The target is dephospho-CoA kinase from a Marinimicrobia bacterium, possibly a single domain of it.

Target sequence: MLRVALTGGIGTGKSTASKILNELGAFIFDADKEAKNILKNNETVQSELIAEFGTDIMSGDEKIDNNKLARIAFQDQDHQLRLNSIIHPYVFQEIDEIFDDVLEKGTNDIFVVDAALYL

Starting minibinder sequence: PSLARQWMEQARIIGALGMDKNSPEFKKAMKKLLNLKEQVEEEAEKRGLVVIPAPGGKLLVMDKRLMTEKDKKIAEKIRKRMDEALEEEAQ

Structure prediction before any mutation:
């Protein structure tokens, strides 16, 4: 199964490139959506982020506040690299798992990783 | 900056020029984008990559070491479709 990274471009949302890939029968993995799911649901990642950035990224309900995390992580390149080093391994693991699942099902000849923001 | 970064920046400039496709500025910017496309594709081959420039300043990237002969045929079909879409974007 052909593995394709779709990167670059302006802004977010459906692109002409992703529409063409869909017409060709591609499975499209939304890596930005998966990064958000990891931030919300993965306790190990949450613990690593709190250890890295402190409790200032937390909301009042003991969860990570994505807006607070974004303000701290995107203030400079060093903070962005630190955020990405924590999140990327888990996103890449999920990509590999979904790739293997789609390959086993045999439903698609093209697998696309679509990443605008986090990769 | 890398050729891939130059491609993406040129696409951003074209987006900032708006929709006046008849202006000399737009035509010049598109000509530069198409020249970068050729350079990106040539550089990718040297690095063992398949890179396909796509509409909206997007790039498709594939590792040649992981591609079967079937995958290579599919990649060429994708390239033809992306080249057609890039030509439509330039008009």
């Amino acid at each position: 199964m052909l593995r394709v990274a779709l990167t670059g471009g302006i802004g977010t949302g459906k692109s002409t490139a992703s529409k063409i890939l869909n017409e060709l029968g591609a499975f499209i993995f939304d890596a930005d959506k998966e990064a958000k799911n990891i931030l919300k649901n993965n306790e190990t990642v949450q613990s690593e982020l709190i250890a890295e950035f402190g409790t200032d990224i937390m909301s009042g309900d003991e969860k990570i506040d994505n807006n607070k995390l974004a303000r701290i992580a995107f203030q400079d390149q060093d903070h962005q690299l630190r955020l990405n080093s924590i999140i990327h391994p888990y996103v890449f693991q999920e990509i590999d798992e979904i790739f293997d699942d789609v390959l086993e099902k045999g439903t698609n000849d093209i697998f696309v990783v679509d990443a605008a923001l986090y990769l | 900056p890398s050729l891939a970064r130059q491609w993406m920046e040129q696409a951003r400039i074209i987006g900032a020029l708006g929709m006046d496709k008849n202006s000399p500025e737009f035509k010049k910017a598109m000509k530069k984008l198409l020249n970068l496309k050729e350079q990106v594709e040539e550089e990718a081959e040297k690095r063992g990559l398949v890179v396909i420039p796509a509409p909206g300043g997007k790039l498709l990237v594939m590792d040649k070491r992981l591609m079967t002969e079937k995958d290579k045929k599919i990649a060429e079909k994708i390239r033809k479709r992306m080249d057609e879409a890039l030509e439509e974007e330039a008009q």

All structures and binding outcomes here are computed, not measured.

## Mutant 1: W7L

Binder Trp7, in helix 1, has no stable contact with the target. Predicted binding for W7L is on a par with the parent sequence, which is kept. Leu7 also stays clear of the target, which probably explains the tie.

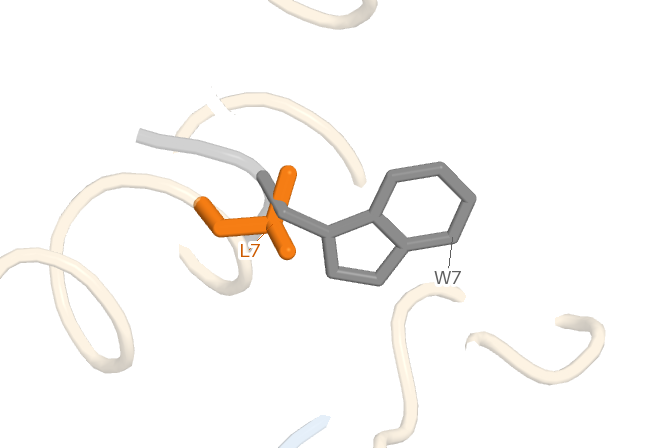
W7L, with the old side chain gray and the new one orange; target residues, blue in close-ups, are too distant to draw. Throughout, dashed lines are the polar contacts of just the one model drawn; the text goes by what most predictions agree on, which may be fewer bonds.

## Mutant 2: L34E+L60A

Binder Leu34, in helix 2, is off the interface, while Leu60, in strand 2, rests against target Val4, Leu6 and Leu21. Following L34E+L60A, the binder is expected to bind about as tightly as the parent sequence, and neither edit is kept. Glu34 makes no lasting contact, and Ala60 only grazes target Val4, Ala5 and Leu6, so bulk at position 60 appears dispensable.

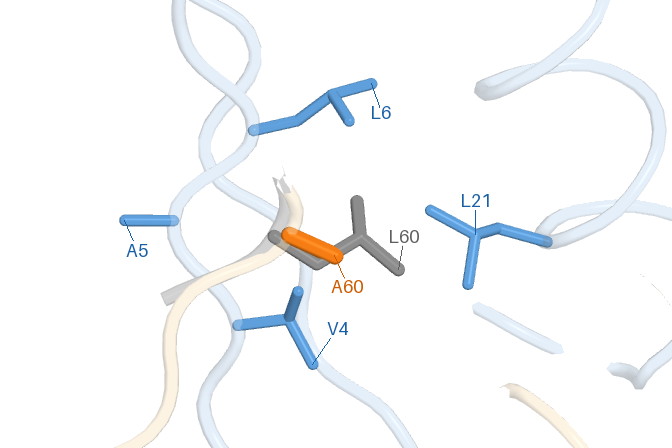
L60A beside target Val4, Ala5, Leu6 and Leu21.

## Mutant 3: D20E+K58L

Binder Asp20 sits in a loop off the interface. Lys58, in strand 2, contacts target Leu6, Gly8, Gly9 and Ala17 and hydrogen-bonds to the Gly8 backbone. No effect on affinity is expected from D20E+K58L, so the parent sequence stands. Glu20 stays unengaged, and Leu58 meets target Leu6, Gly8 and Lys14, where nonpolar packing may offset the lost hydrogen bond.

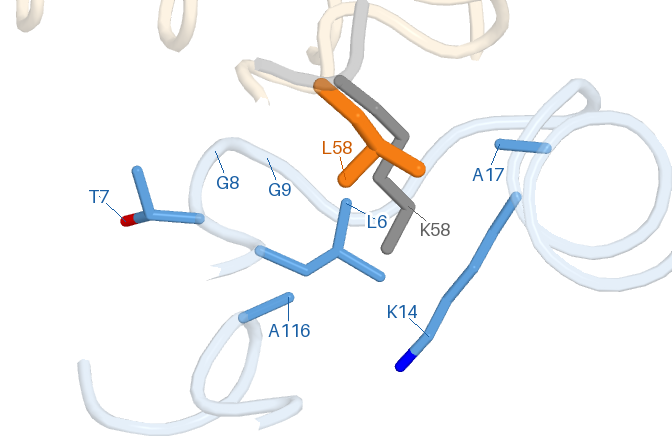
K58L among target Leu6, Gly8, Gly9, Lys14 and Ala17.

## Mutant 4: R12I+L60A

Binder Arg12, in helix 1, leans on target Ile10, and Leu60 on target Val4, Leu6 and Leu21. Of the parent sequence and the R12I+L60A mutant, the better predicted binder is the mutant, which becomes the new parent.

The pose shifts. Ile12 settles against target Ala31, His88 and Phe92, while binder Arg5, Trp7 and Met8 reach target Phe92, Thr7 and Ala5, respectively. Ala60 makes little contact, and hydrogen bonds to the target backbone at Gly8 and Gly9 disappear. A branched, uncharged side chain plausibly suits this partly aromatic patch better than arginine, though neither edit is tested alone.

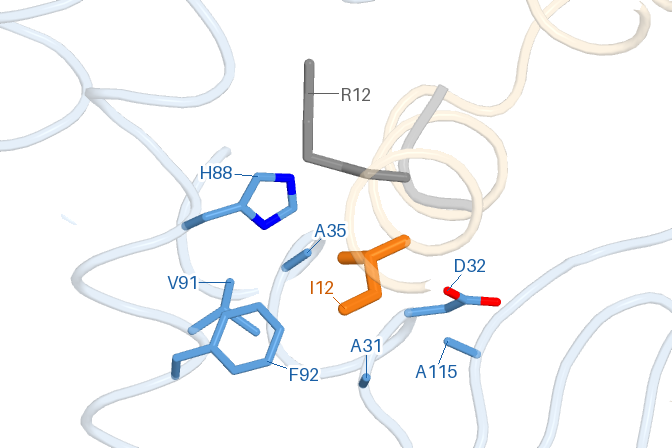
R12I near target Ala31, His88 and Phe92, with the old binder laid onto the new pose.

## Mutant 5: K58H+V61I

In binder strand 2, Lys58 now touches target Leu6, Thr7, Gly9 and Ser15, and Val61 pairs backbone to backbone with target Ala5. K58H+V61I is predicted to be a wash and is not carried forward. His58 hydrogen-bonds to the backbone of target Gly9 and contacts Ala116, while Ile61 preserves the pairing. The tie could conceal opposing effects.

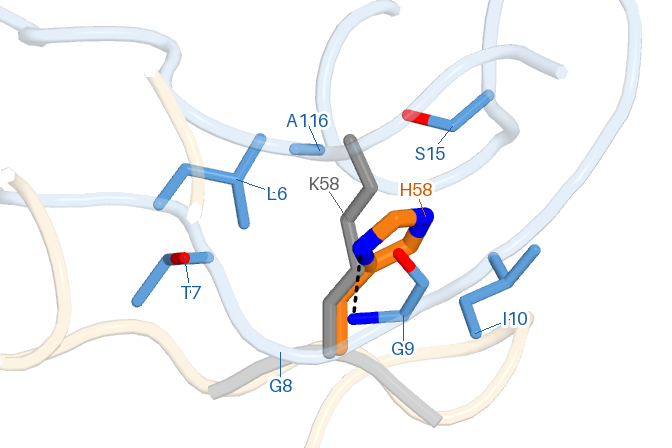
K58H with target Leu6, Thr7, Gly9, Ser15 and Ala116.

## Mutant 6: K21Y+D71R

Binder Lys21, in a loop, touches target Leu119. Asp71, in helix 3, contacts target Leu2 and hydrogen-bonds to its backbone. With K21Y+D71R, predicted affinity falls, and both edits are dropped. Tyr21 adds packing and a hydrogen bond at target Tyr118, but Arg71 loses the bond to Leu2. That loss or the charge reversal may be responsible, although the tyrosine cannot be ruled out.

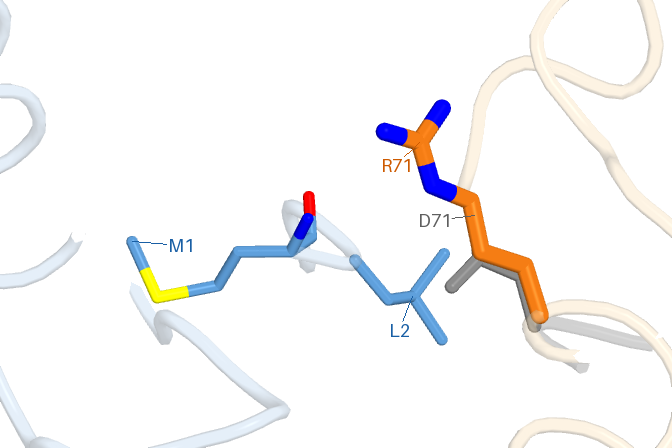
D71R beside target Met1 and Leu2.

## Mutant 7: V61I

Binder Val61, paired with target Ala5, is now edited alone. The computed result for V61I is a loss in binding relative to the parent sequence, which stays. The pairing survives and hydrogen bonds to target Gly8 and Gly9 return, but helix 1 loses contacts with target His88 and Thr7. In this background, the larger residue may favor the strand at the helix's expense. His58 apparently compensates in mutant 5.

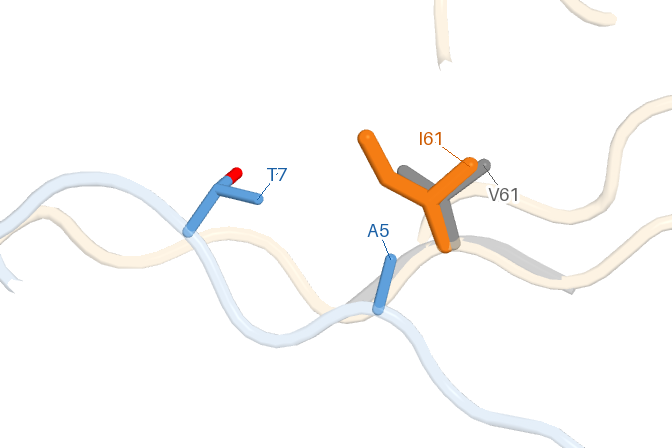
V61I with target Ala5 and Thr7.

## Mutant 8: W7L

In the shifted pose, binder Trp7 lies against target Thr7 and Gly8. Following W7L, the binder is predicted to bind more tightly, and the edit joins the parent sequence.

Leu7 touches only target Thr7, but binder Met8 gains target Phe92, binder Gln10 hydrogen-bonds to target Gln80, and binder Glu25 reaches target Phe74. Removing the bulky ring may let the helices seat better. The same edit is neutral in mutant 1, where position 7 is outside the interface.

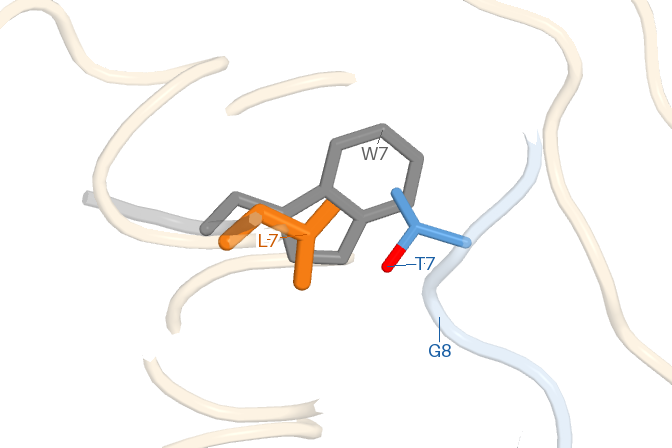
W7L against target Thr7 and Gly8.

## Mutant 9: V61I

Binder Val61 still pairs with target Ala5, now with Leu7 in place. The expected effect of V61I on affinity is negligible, and it is not kept. The pairing holds, and binder Leu7 adds a contact with target Gly8. Helix 1 keeps its contacts this time, perhaps because the smaller residue 7 leaves more room.

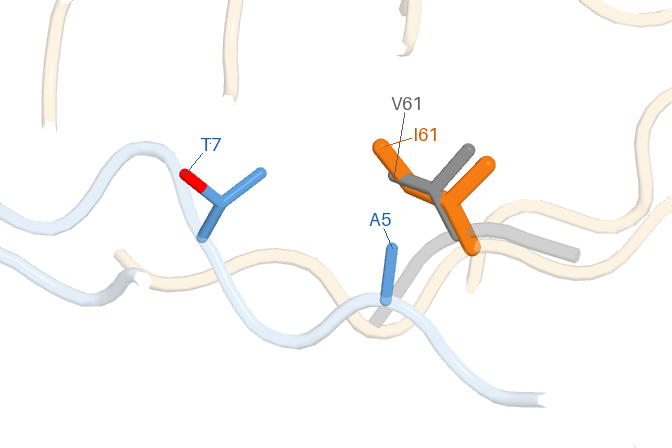
V61I beside target Ala5 and Thr7.

## Mutant 10: G15A+I78Q

Binder Gly15, in helix 1, skims target Lys36 and Leu117, while Ile78, in helix 3, rests on target Leu21. Between the parent sequence and G15A+I78Q, the better predicted binder is the parent by far, and it stays. The mutant cannot be placed reliably, so contacts offer no explanation. An added methyl might crowd helix 1, or a polar amide might suit the leucine surface poorly.

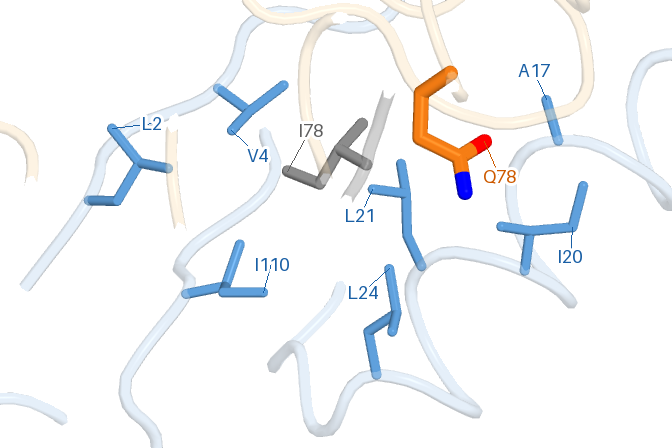
I78Q laid onto the earlier pose, near target Ile20, Leu21, Leu24 and Ile110.

## Mutant 11: A16Q+P55W

Binder Ala16, in helix 1, contacts target Ala35, and Pro55, in strand 1, contacts target Thr16 and Ala17. A16Q+P55W is modelled as a severe impairment and is discarded. The binder moves, leaving Gln16 just brushing target Gly11 and Trp55 on target Thr16. Helix 1 loses contacts with target Phe92, Thr7 and Ala5. One or both replacements are probably too large for their sites.

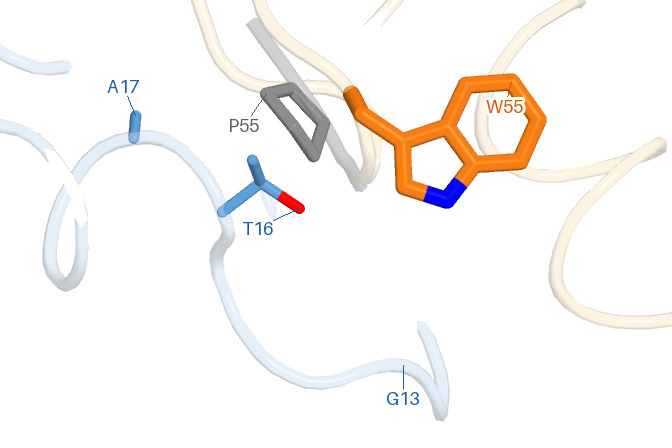
P55W with target Gly13, Thr16 and Ala17.

## Mutant 12: D71N+E89D

In binder helix 3, Asp71 touches target Leu2, now without a hydrogen bond, and Glu89 has no stable partner. With D71N+E89D, computed affinity stays about where it was, and the parent sequence is unchanged. Asn71 keeps the contact and Asp89 gains none, suggesting that position 71 does not need a negative charge.

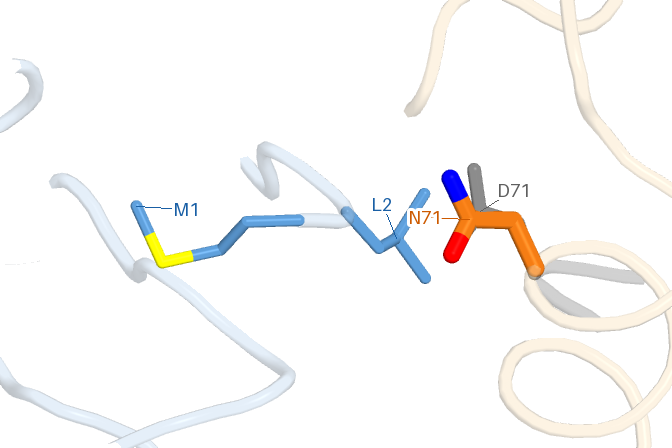
D71N next to target Met1 and Leu2.

## Mutant 13: E89D

Binder Glu89, off the interface, is shortened on its own. For E89D, predicted binding shows parity with the parent sequence, which is retained. Asp89 is equally unengaged, so the previous tie is unlikely to hide cancelling effects.

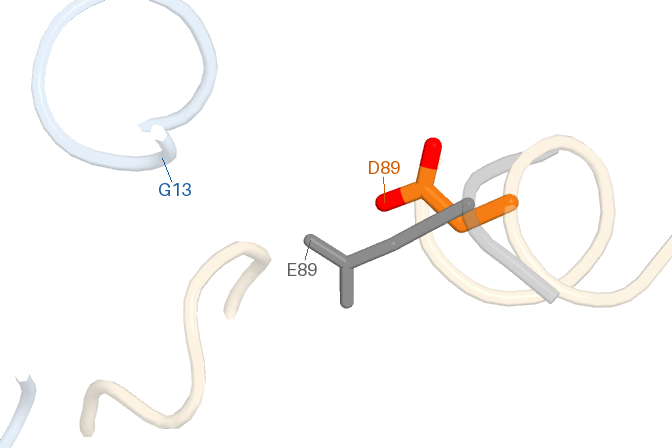
E89D with target Gly13.

## Mutant 14: K58L+V61I

Binder Lys58 contacts target Leu6, Gly9 and Ala116, and Val61 pairs with target Ala5. Following K58L+V61I, the binder is expected to hold the target more tightly, and both edits enter the parent sequence.

Leu58 keeps those contacts and adds target Thr7, while Ile61 maintains the pairing. V61I alone is neutral on this parent, so the gain points to K58L, by itself or together with Ile61. These uncharged neighbors may disfavor lysine. Mutant 3 shows no such benefit, but has a different pose and partner edit.

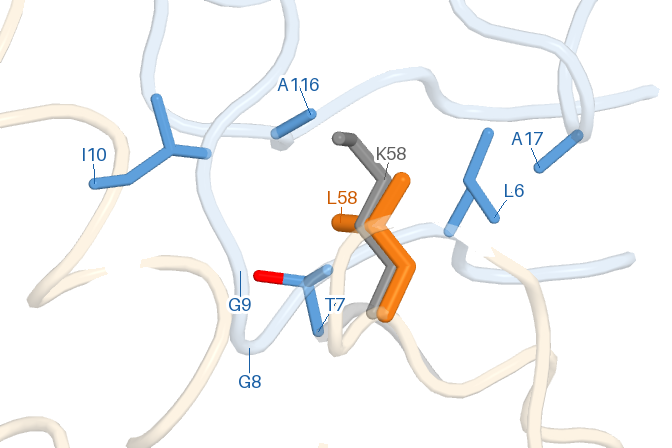
K58L among target Leu6, Thr7, Gly9 and Ala116.

## Mutant 15: L58Q

Binder Leu58 lies against target Leu6, Thr7, Gly9 and Ala116. No appreciable effect on affinity is expected from L58Q, so leucine stays. Gln58 trades target Thr7 for Ala17 and hydrogen-bonds to the Gly9 backbone. Losing lysine's charge may therefore matter more than gaining hydrophobicity.

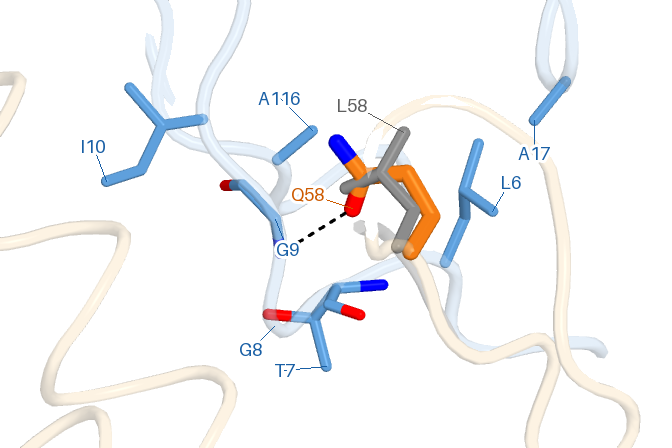
L58Q with target Leu6, Thr7, Gly9, Ala17 and Ala116.

## Mutant 16: R47E

Binder Arg47, in helix 2, makes no persistent target contact. Of the parent sequence and R47E, neither is predicted to bind better, and the parent stands. Glu47 is also off the interface, which likely makes the charge reversal harmless.

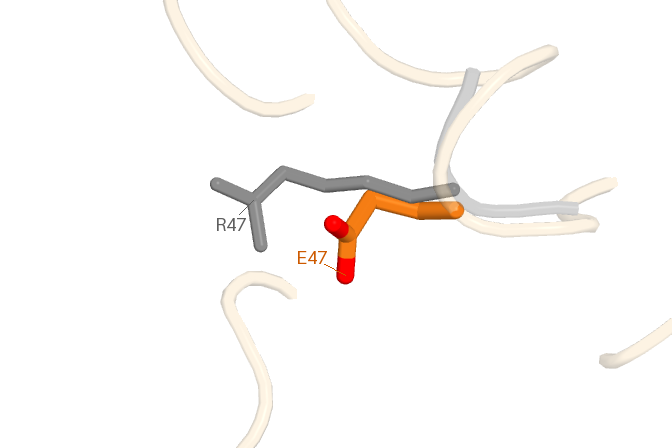
R47E, with no target residue near enough to draw.

## Mutant 17: I61K

Binder Ile61 shares a backbone hydrogen bond with target Ala5. I61K is a predicted impairment and is rejected. Lys61 loses that bond and only grazes target Arg3 and Val4, while binder Gln10 lets go of target Gln80. A flexible, charged residue probably supports the strand less well than β-branched valine or isoleucine.

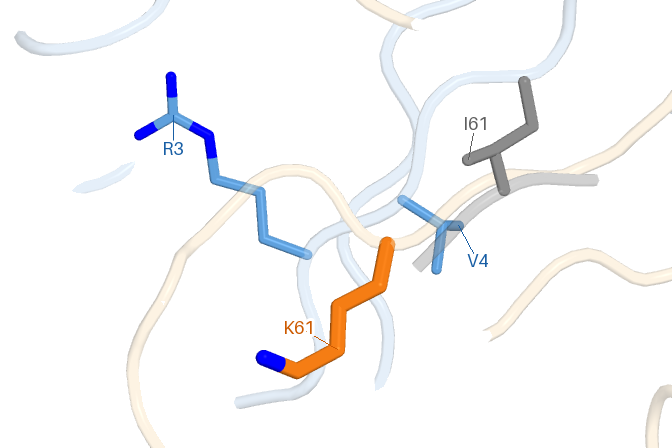
I61K near target Arg3 and Val4, with the old binder laid onto the new pose.

## What the predictions favor

The best design is mutant 14, carrying W7L+R12I+K58L+L60A+V61I. It is predicted to bind far better than the start, with a confidently modelled interface.

Final sequence: PSLARQLMEQAIIIGALGMDKNSPEFKKAMKKLLNLKEQVEEEAEKRGLVVIPAPGGLLAIMDKRLMTEKDKKIAEKIRKRMDEALEEEAQ

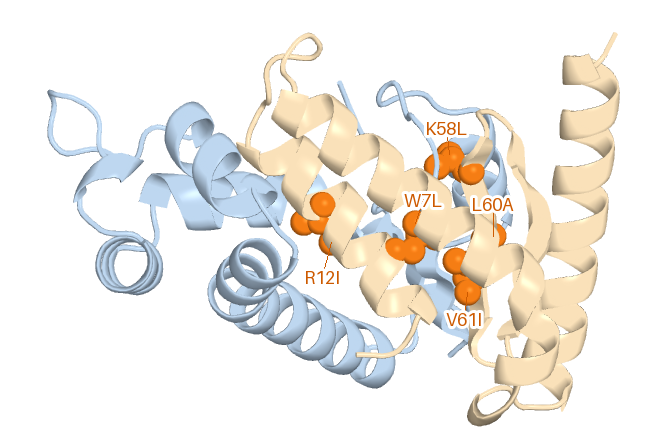
The final complex, with the target pale blue, the binder pale orange and side chains that differ from the start as orange spheres.

The predictions favor a largely nonpolar face on binder helix 1: leucine rather than tryptophan at 7, Met8 and Ile12 against target Phe92 and Ala115, and Ile13 and Leu17 against target Phe74. In strand 2, binder residues 59 and 61 pair with the target backbone at Thr7 and Ala5. This strand does best with a β-branched residue at 61 and uncharged leucine or glutamine at 58, while alanine suffices at 60.

In helix 3, binder Ile74, Ile78 and Met82 cover target Leu2, Ile20, Leu21 and Ile110. Binder Lys70 and Arg81 form modelled salt bridges with target Asp109 and Glu23, though no edit tests them.

The predictions argue against lysine at binder position 61 and against K21Y+D71R, and strongly against G15A+I78Q and A16Q+P55W, with the blame inside each pair unresolved. Edits off the interface, at 20, 34, 47 and 89, show no sign of benefit, but a neutral edit is worth revisiting once the pose changes.